The binder, an antibody Fv, covers a surface of a DUF938 domain-containing protein from a Gammaproteobacteria bacterium that takes in a helix, the neighbouring strand and loops, and the C-terminal tail. All structures and binding outcomes here are computational predictions, and none has been measured.

Target sequence: MIDLLGNNEDLSRVDAIVCINVAHIVAWTGVERLFSIAANILESRGVLYFYGPYRYPDRTLEPSNVAFDRWLKEHNPVSGIRDYAAVESLAESSGFTLGGDRSMPSNNRSIWWVRETPAQQNDR

Starting design: VH: QVQLTESGPGLVAPSQSLSITCTVSGFSLSSRKMHWVRQPPGKGLEWLVVIFGFGTKAYNSALKSRLSISKDNSKSQVFLKMNSLQTDDTAMYYCARLNKLDYWGQGTTLTVSS VL: DIELTQSPATLSVTPGDSVSLSCRASQSVSSFLHWYQQKSHESPRLLIKYASQSVSGIPSRFSGSGSGTDFTLSINSVETEDFGMYFCQQLFSSQSTFGGGTKLEIK

Co-folded model of the target and the binder:
């Protein structure tokens, strides 16, 4: 299992982070750390881009993704295809808003999260 | 500033349908999810449904066959529909934006009575 | 669906007492558990977010603890304005749920 953002605490600020096939491989705590690191190194309105499969409450998971989810969990019980709702909740708590969600080949998604500006972070 | 306002029919006969509108201001419906929650008189809060920013929906399992949610991002409106109303659907109905800070409407009362 | 079980159902206390309210989830909700207060004829109001984080404008006598499946709301030195209903809610899964509530009433 590879942590793309490993020990990156001294990185300069960037405009985008691209995560391809990470969220379903790492443990959930790794997904949490990914959002925490992204919040620290992305500029305001910077983009955290996720590519991979996701589970949605109003759609049946595709047979290929059902098989893939089983395979992941057999290799590592803490891995698996993530529920979109849990990822969105984590994104919101981490200071991100949804920028977009698009269908991709092979039953994958492109989802990007936009780092909130200081005004959005004080939304009250 | 964030504001939410429900409007609904008030009194409806059994077997008919509920249609309630939540009008929001101060944020974009395309970037935030919206919830409907109800509370029967003297009872607790019952979560009904959510619509996410890009339109994904999730429903209370016990009520799924009777509920639908939709929205119009350009009008800043969220719509709740519930079919086959019975007297035990009598409740206060709230729309809400929930997560790191909560925003609730004042609620709209639905009474289902002959 | 994730069930949230709140206990006790009713808690009768004298102002000045310190109390704890329990919320137990049927499966882990991480830290995505929130506490609300509801007074008669009002919309709910958020007290504690993400299990233990304070909310601006809420008195410091309210605090929360826990993670995973077991959560506690604590009120240190209850005041007369604190009587009412208290609900927990999970926002971890797509199908959110509320607990059944705890009524805090004067003894």
């Amino acid at each position: 299992m590879i942590d793309l953002l490993g020990n990156n605490e001294d990185l300069s600020r960037v405009d985008a982070i691209v995560c391809i096939n990470v969220a379903h491989i790492v443990a959930w705590t790794g997904v949490e750390r990914l959002f925490s690191i992204a919040a620290n190194i992305l500029e305001s309105r910077g983009v955290l881009y996720f590519y991979g499969p996701y589970r949605y409450p109003d759609r049946t998971l595709e047979p290929s993704n059902v098989a893939f989810d089983r395979w992941l969990k057999e290799h590592n019980p803490v891995s698996g295809i993530r529920d979109y709702a849990a990822v969105e909740s984590l994104a919101e708590s981490s200071g991100f808003t949804l920028g977009g969600d698009r269908s991709m080949p092979s039953n994958n998604r492109s989802i990007w999260w936009v780092r909130e500006t200081p005004a959005q972070q004080n939304d009250r | 500033q964030v504001q939410l306002t429900e409007s609904g029919p008030g009194l409806v006969a059994p077997s008919q349908s509920l249609s309630i509108t939540c009008t929001v201001s101060g944020f974009s419906l395309s970037s935030r999810k919206m919830h409907w929650v109800r509370q029967p008189p003297g009872k607790g809060l019952e979560w009904l449904v959510v619509i996410f920013g890009f339109g994904t929906k999730a429903y209370n399992s016990a009520l799924k066959s009777r509920l639908s949610i939709s929205k119009d991002n350009s009008k800043s409106q969220v719509f709740l529909k519930m079919n086959s109303l019975q007297t035990d659907d009598t409740a206060m109905y709230y729309c809400a934006r929930l997560n790191k800070l909560d925003y609730w409407g004042q609620g709209t009362t639905l009474t289902v009575s002959s | 669906d994730i069930e949230l079980t709140q206990s006790p159902a009713t808690l009768s206390v004298t102002p000045g007492d310190s109390v704890s309210l329990s919320c137990r989830a049927s499966q882990s909700v991480s830290s995505f558990l929130h506490w609300y207060q509801q007074k008669s004829h009002e919309s709910p109001r958020l007290l504690i977010k993400y299990a233990s984080q304070s909310v601006s404008g809420i008195p410091s006598r309210f605090s929360g603890s826990g993670s995973g499946t077991d959560f506690t709301l604590s009120i240190n030195s209850v005041e007369t304005e604190d009587f009412g209903m208290y609900f927990c809610q999970q926002l971890f899964s797509s199908q959110s749920t509320f607990g059944g509530g705890t009524k805090l009433e004067i003894k």

Numbering is sequential along each chain. Binder residues are marked VH or VL, and unmarked residues belong to the target. Each step is compared with the parent sequence, the best design up to that point.

## Step 1: VL F32Y and VL S94T

Together, VL F32Y and VL S94T are predicted to diminish binding sharply. In the parent, VL F32 in CDR-L1 rests on helix residues S89 and L90, and VL S94 in CDR-L3 lies against loop residue P57. Both changes add bulk, which may crowd these sites, but the variant has no reliable placement to inspect.

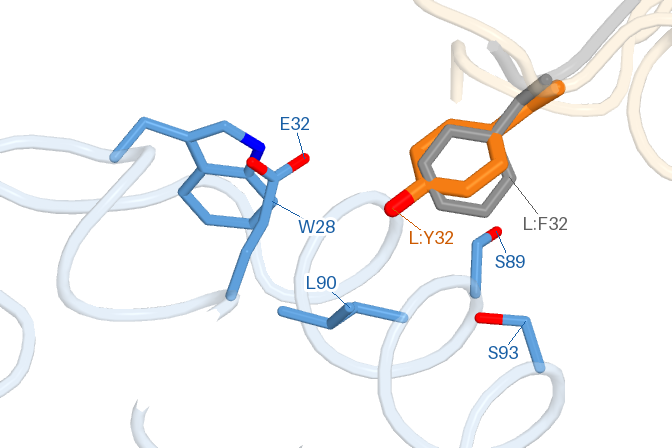
VL F32Y near S89, L90 and S93, with the old side chain gray, the new one orange and target residues blue. Here and below, any dashes link polar atoms that lie close in one sampled model; the description keeps to bonds found in a majority of the models.

## Step 2: VH T56R and VL F32W

With VH T56R and VL F32W, the modelled interface deteriorates severely. VH T56 in CDR-H2 originally sits against Y56 and P57. A long, charged arginine there, or a larger ring beside the helix, could be hard to accommodate, though the model cannot dock the variant convincingly.

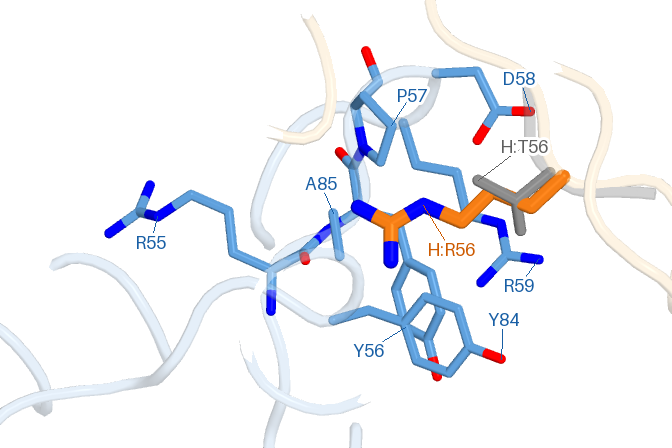
VH T56R, overlaid on the parent's pose, near Y56, P57, D58 and R59.

## Step 3: VH Y103L and VL S94M

A design carrying VH Y103L and VL S94M is much less likely to bind, by the model. VH Y103 in CDR-H3 hydrogen-bonds to the backbone of R124, which leucine's side chain cannot do, and methionine needs more room beside P57. With no dependable pose, either could be responsible.

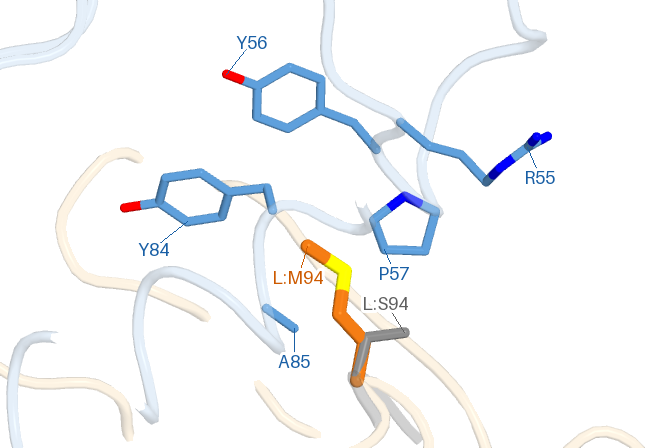
VL S94M near Y56, P57, Y84 and A85.

## Step 4: VH R97L and VL F92Y

After VH R97L and VL F92Y, predicted binding is essentially unchanged, and the parent stays. The CDR-H3 leucine gives up a salt bridge to D123, while the CDR-L3 tyrosine only grazes A86, where phenylalanine made firm contact. That salt bridge appears dispensable, unless the two changes offset each other.

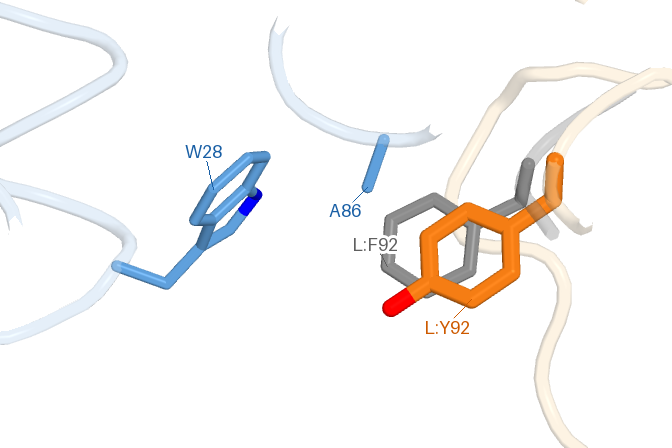
VL F92Y near W28 and A86.

## Step 5: VH S30T and VH T56S

The pairing of VH S30T and VH T56S is predicted to boost binding, and both are carried forward. VH T30 in CDR-H1 brushes L98, where serine had no consistent contact. VH S56 lets go of Y56, stays against P57 and hydrogen-bonds to D58 and R59, while VH R32 gains a hydrogen bond to T97. These polar contacts may explain the gain, but neither change is tested alone.

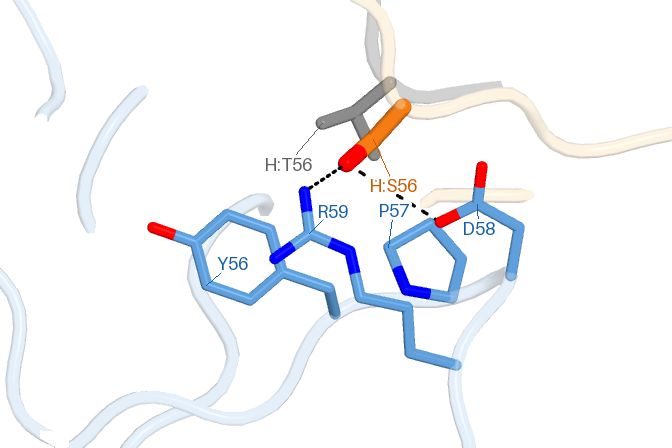
VH T56S near Y56, P57, D58 and R59.

## Step 6: VH F54Y and VL L91F

The modelled interface deteriorates with VH F54Y and VL L91F. In CDR-H2, tyrosine meets D101 in place of phenylalanine's contacts with L98 and G100, and VH S56 loses P57. In CDR-L3, VL F91 keeps the backbone hydrogen bond to S89 and adds packing there. The larger side chains may displace CDR-H2.

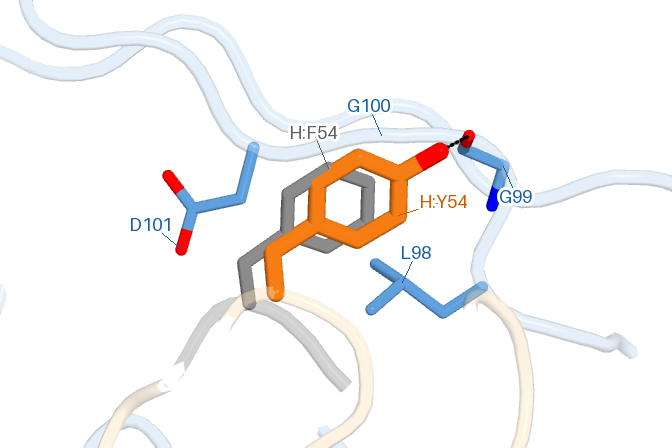
VH F54Y near L98, G99, G100 and D101.

## Step 7: VL F92L

Predicted binding is improved by VL F92L alone, and this becomes the parent sequence. Leucine only skims A86 and S89, whereas phenylalanine pressed against A86. VH R32 also loses its hydrogen bond to T97, and VL F32 its contact with L90. These thinner contacts do not explain the gain.

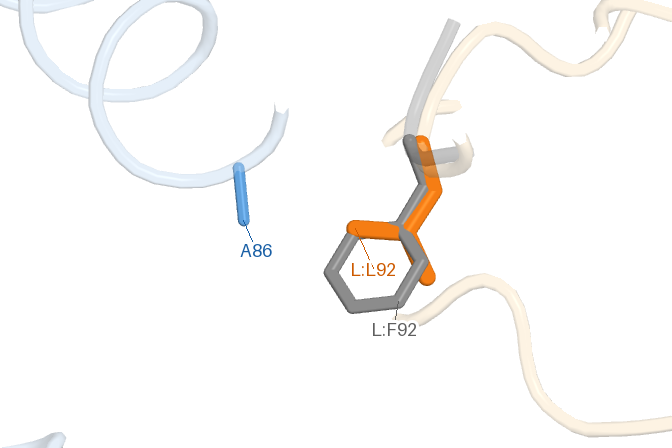
VL F92L beside A86.

## Step 8: VL F32W

On its own, VL F32W is predicted to diminish binding greatly. Tryptophan reaches both S89 and L90, where phenylalanine now meets only S89, so extra contact is no guarantee of a better fit. The site probably has little room for a larger ring, consistent with steps 1 and 2.

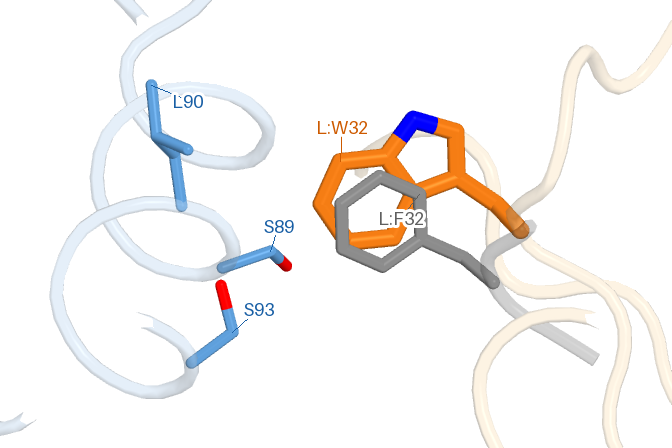
VL F32W near S89, L90 and S93.

## Step 9: VH R32L and VH S56N

Combining VH R32L and VH S56N makes the design less likely to bind, by the model. The CDR-H1 leucine forfeits a salt bridge to E116 and hardly reaches T97. Asparagine keeps the hydrogen bond to D58 but leans on Y56 and D58 instead of P57, and VH Y103 loses its hold on D123. The missing charge pair is one plausible cause.

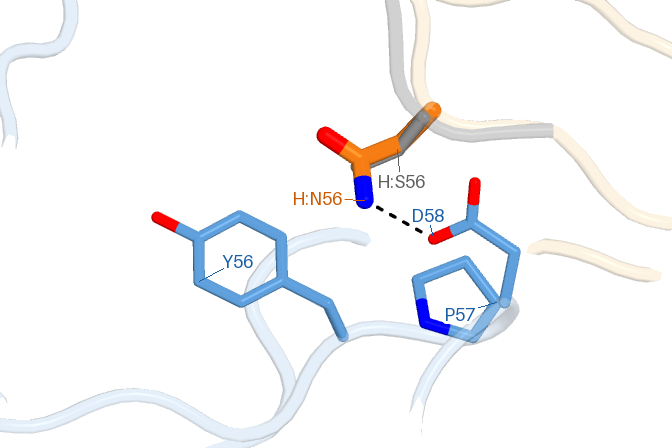
VH S56N near Y56, P57 and D58.

## Step 10: VH F52L and VL L91F

Predicted binding is much reduced with VH F52L and VL L91F. VH F52 in CDR-H2 spans Y84, A85 and E88, while leucine reaches only Y84, and VH K33 loses its salt bridge to E92. VL F91 retains the backbone bond to S89. New hydrogen bonds to T97 and R59 evidently do not compensate. Poorer coverage of the helix is a likely cause, though VL L91F may contribute.

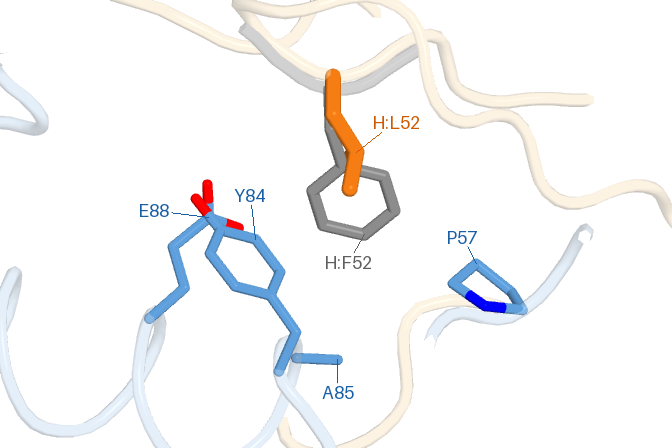
VH F52L near Y84, A85 and E88.

## Step 11: VH F52Y and VH S56T

With VH F52Y and VH S56T, the modelled interface holds about level, so neither is kept. Tyrosine preserves the ring's contacts with Y84, A85 and E88. Threonine still bonds to D58 but exchanges P57 for Y56 and Y84. Added links to E92 from VH R32 and VH N99 bring no net advantage.

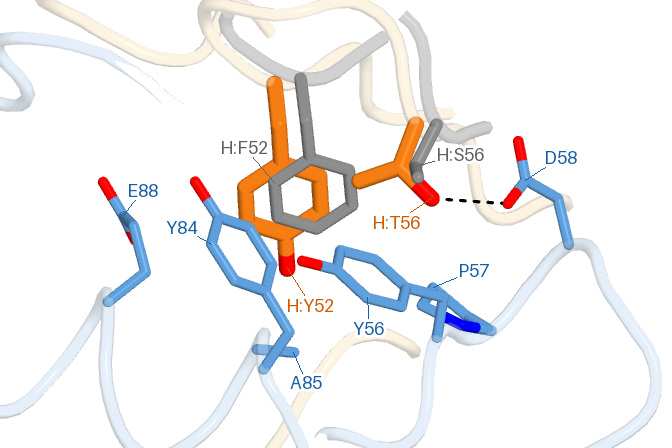
VH F52Y and VH S56T near Y56, D58, Y84, A85 and E88.

## Step 12: VH F52G

The single change VH F52G leaves the design far less likely to bind, by the model, which finds no trustworthy pose. Glycine removes the ring covering Y84, A85 and E88 and may also loosen the loop. Read with the leucine and tyrosine variants, this suggests the site needs an aromatic side chain.

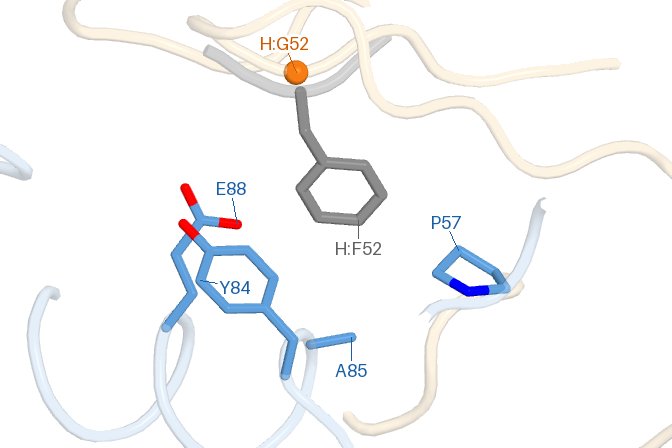
VH F52G near Y84, A85 and E88.

## Step 13: VH F54N and VL S94A

Introducing VH F54N and VL S94A is predicted to boost binding substantially, and both enter the parent sequence. Phenylalanine simply lay against D101, whereas asparagine's amide hydrogen-bonds to it and the residue also meets Y84. VL A94 keeps the contact with P57, a nonpolar partner suited to a methyl group.

VH S31 gains a backbone-to-backbone hydrogen bond with L98, VH R32 settles against T97 and VH K33 against E88, although VH S56 loses its bond to D58. The smaller residues may let CDR-H1 seat closer to the strand, but their separate effects are unknown.

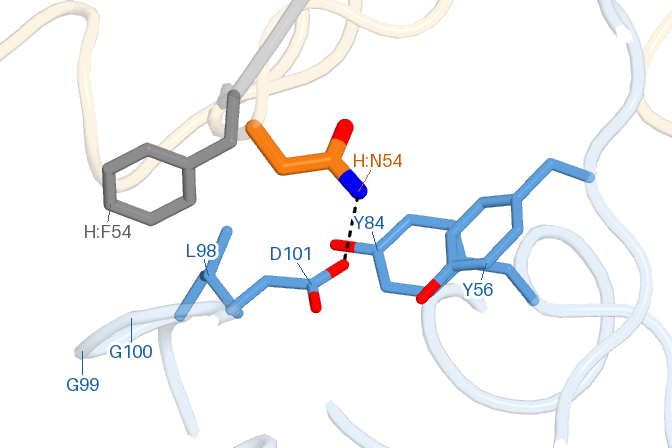
VH F54N near Y84, L98 and D101.

## Step 14: VH N54I and VL L91Q

Predicted binding is reduced by VH N54I with VL L91Q. Isoleucine touches Y56, Y84 and D101 but cannot supply the hydrogen bond to D101. The CDR-H1 contacts gained in step 13 disappear, while VH S56 recovers its bond to D58. Glutamine retains the backbone bond to S89, so the contacts point toward VH 54, without clearing VL 91.

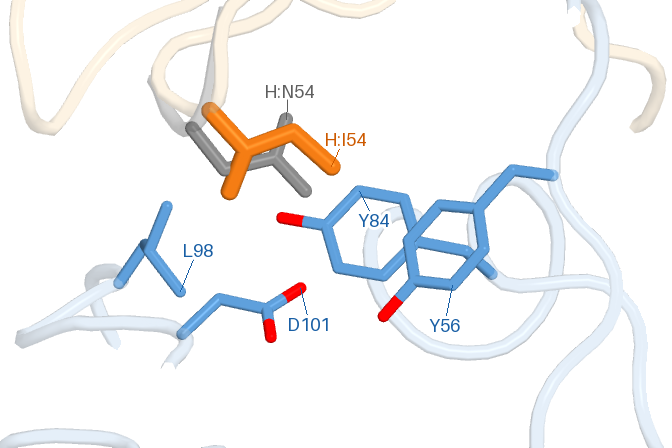
VH N54I near Y56, Y84, L98 and D101.

## Step 15: VH R32E and VH K33P

Under VH R32E and VH K33P, the modelled interface deteriorates drastically, leaving no credible placement. In the parent, VH R32 forms a salt bridge with E116, and VH K33 with E88 and E92. Glutamate would face a like charge, while proline removes a positive charge and constrains the CDR-H1 backbone. Either could be disruptive.

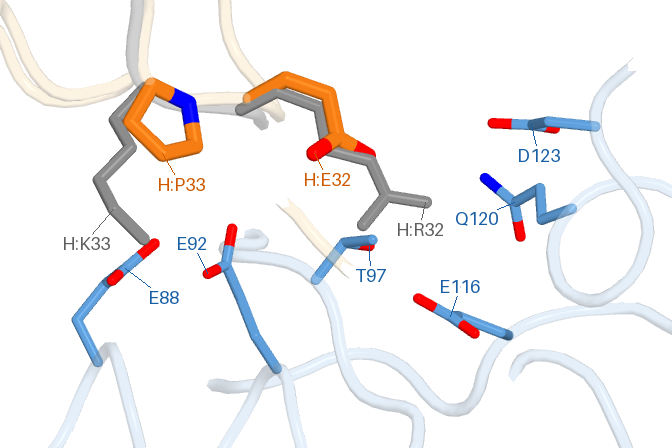
VH R32E and VH K33P, overlaid on the parent's pose, near E88, E92, T97 and E116.

## Step 16: VL L92Y

VL L92Y leaves predicted binding about the same, and leucine stays. Its light contacts with A85, A86 and S89 give way to no lasting contact for tyrosine, while VH L101 picks up R124. Direct contact from VL 92 seems to matter little.

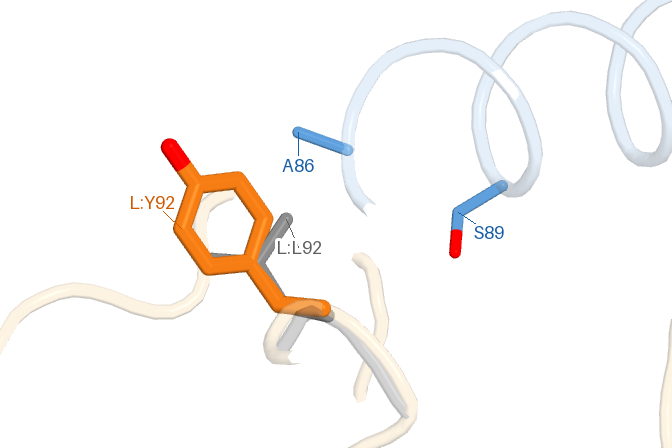
VL L92Y near A86 and S89.

## Step 17: VH S31T

Predicted binding is effectively unchanged by VH S31T, so serine is retained. Threonine only brushes T97 and L98, without serine's backbone hydrogen bond to L98. That bond alone is therefore unlikely to account for the gain in step 13.

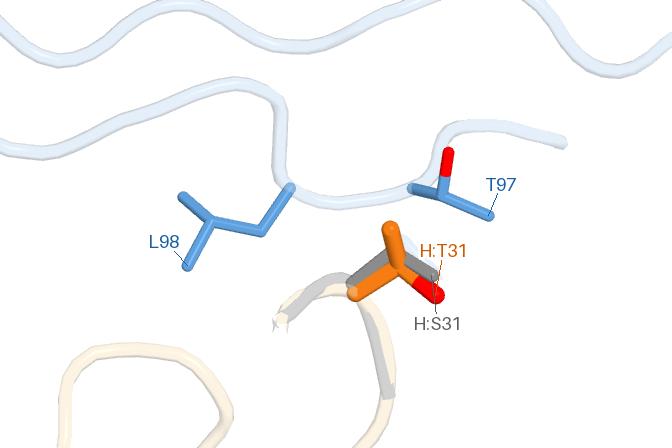
VH S31T near T97 and L98.

## What this target favors

The best design comes from step 13 and is far more likely to bind than the start, by the model, with a confidently predicted interface. It carries VH S30T, VH F54N, VH T56S, VL F92L and VL S94A.

Final design: VH: QVQLTESGPGLVAPSQSLSITCTVSGFSLTSRKMHWVRQPPGKGLEWLVVIFGNGSKAYNSALKSRLSISKDNSKSQVFLKMNSLQTDDTAMYYCARLNKLDYWGQGTTLTVSS VL: DIELTQSPATLSVTPGDSVSLSCRASQSVSSFLHWYQQKSHESPRLLIKYASQSVSGIPSRFSGSGSGTDFTLSINSVETEDFGMYFCQQLLSAQSTFGGGTKLEIK

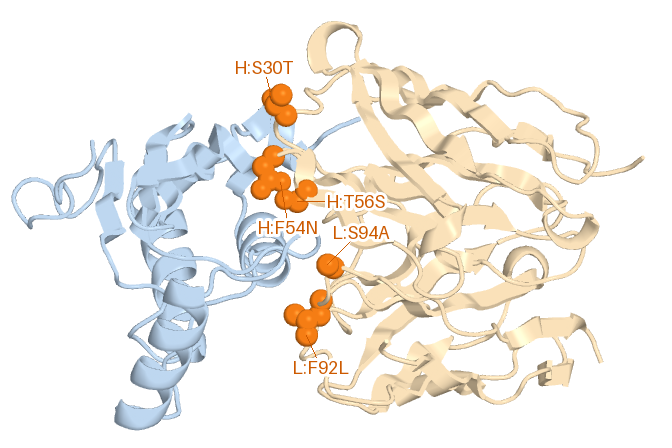
The final complex, with the target pale blue, the binder pale orange and side chains that differ from the start as orange spheres.

Along the helix, the predictions favor an aromatic ring at VH 52, phenylalanine or tyrosine, over Y84, A85 and E88, and phenylalanine at VL 32 against S89. These positions have the clearest evidence from single changes. Leucine is preferred to phenylalanine at VL 92, though tyrosine performs about as well.

Evidence elsewhere comes mostly from paired changes. It favors positive side chains at VH 32 and VH 33 facing E116, E88 and E92, and a compact hydrogen-bonding residue, asparagine, at VH 54 facing D101. Beside P57, small residues fare best: serine or threonine at VH 56 and alanine at VL 94. VL 91 bonds to S89 through its backbone, and no variant replacing its leucine improves the prediction. At the tail, the salt bridge from VH R97 appears optional.

The predictions argue against enlarging VL 32, removing the ring at VH 52 and stripping positive charge from CDR-H1, and more tentatively against long side chains beside P57 or bulky ones at VH 54.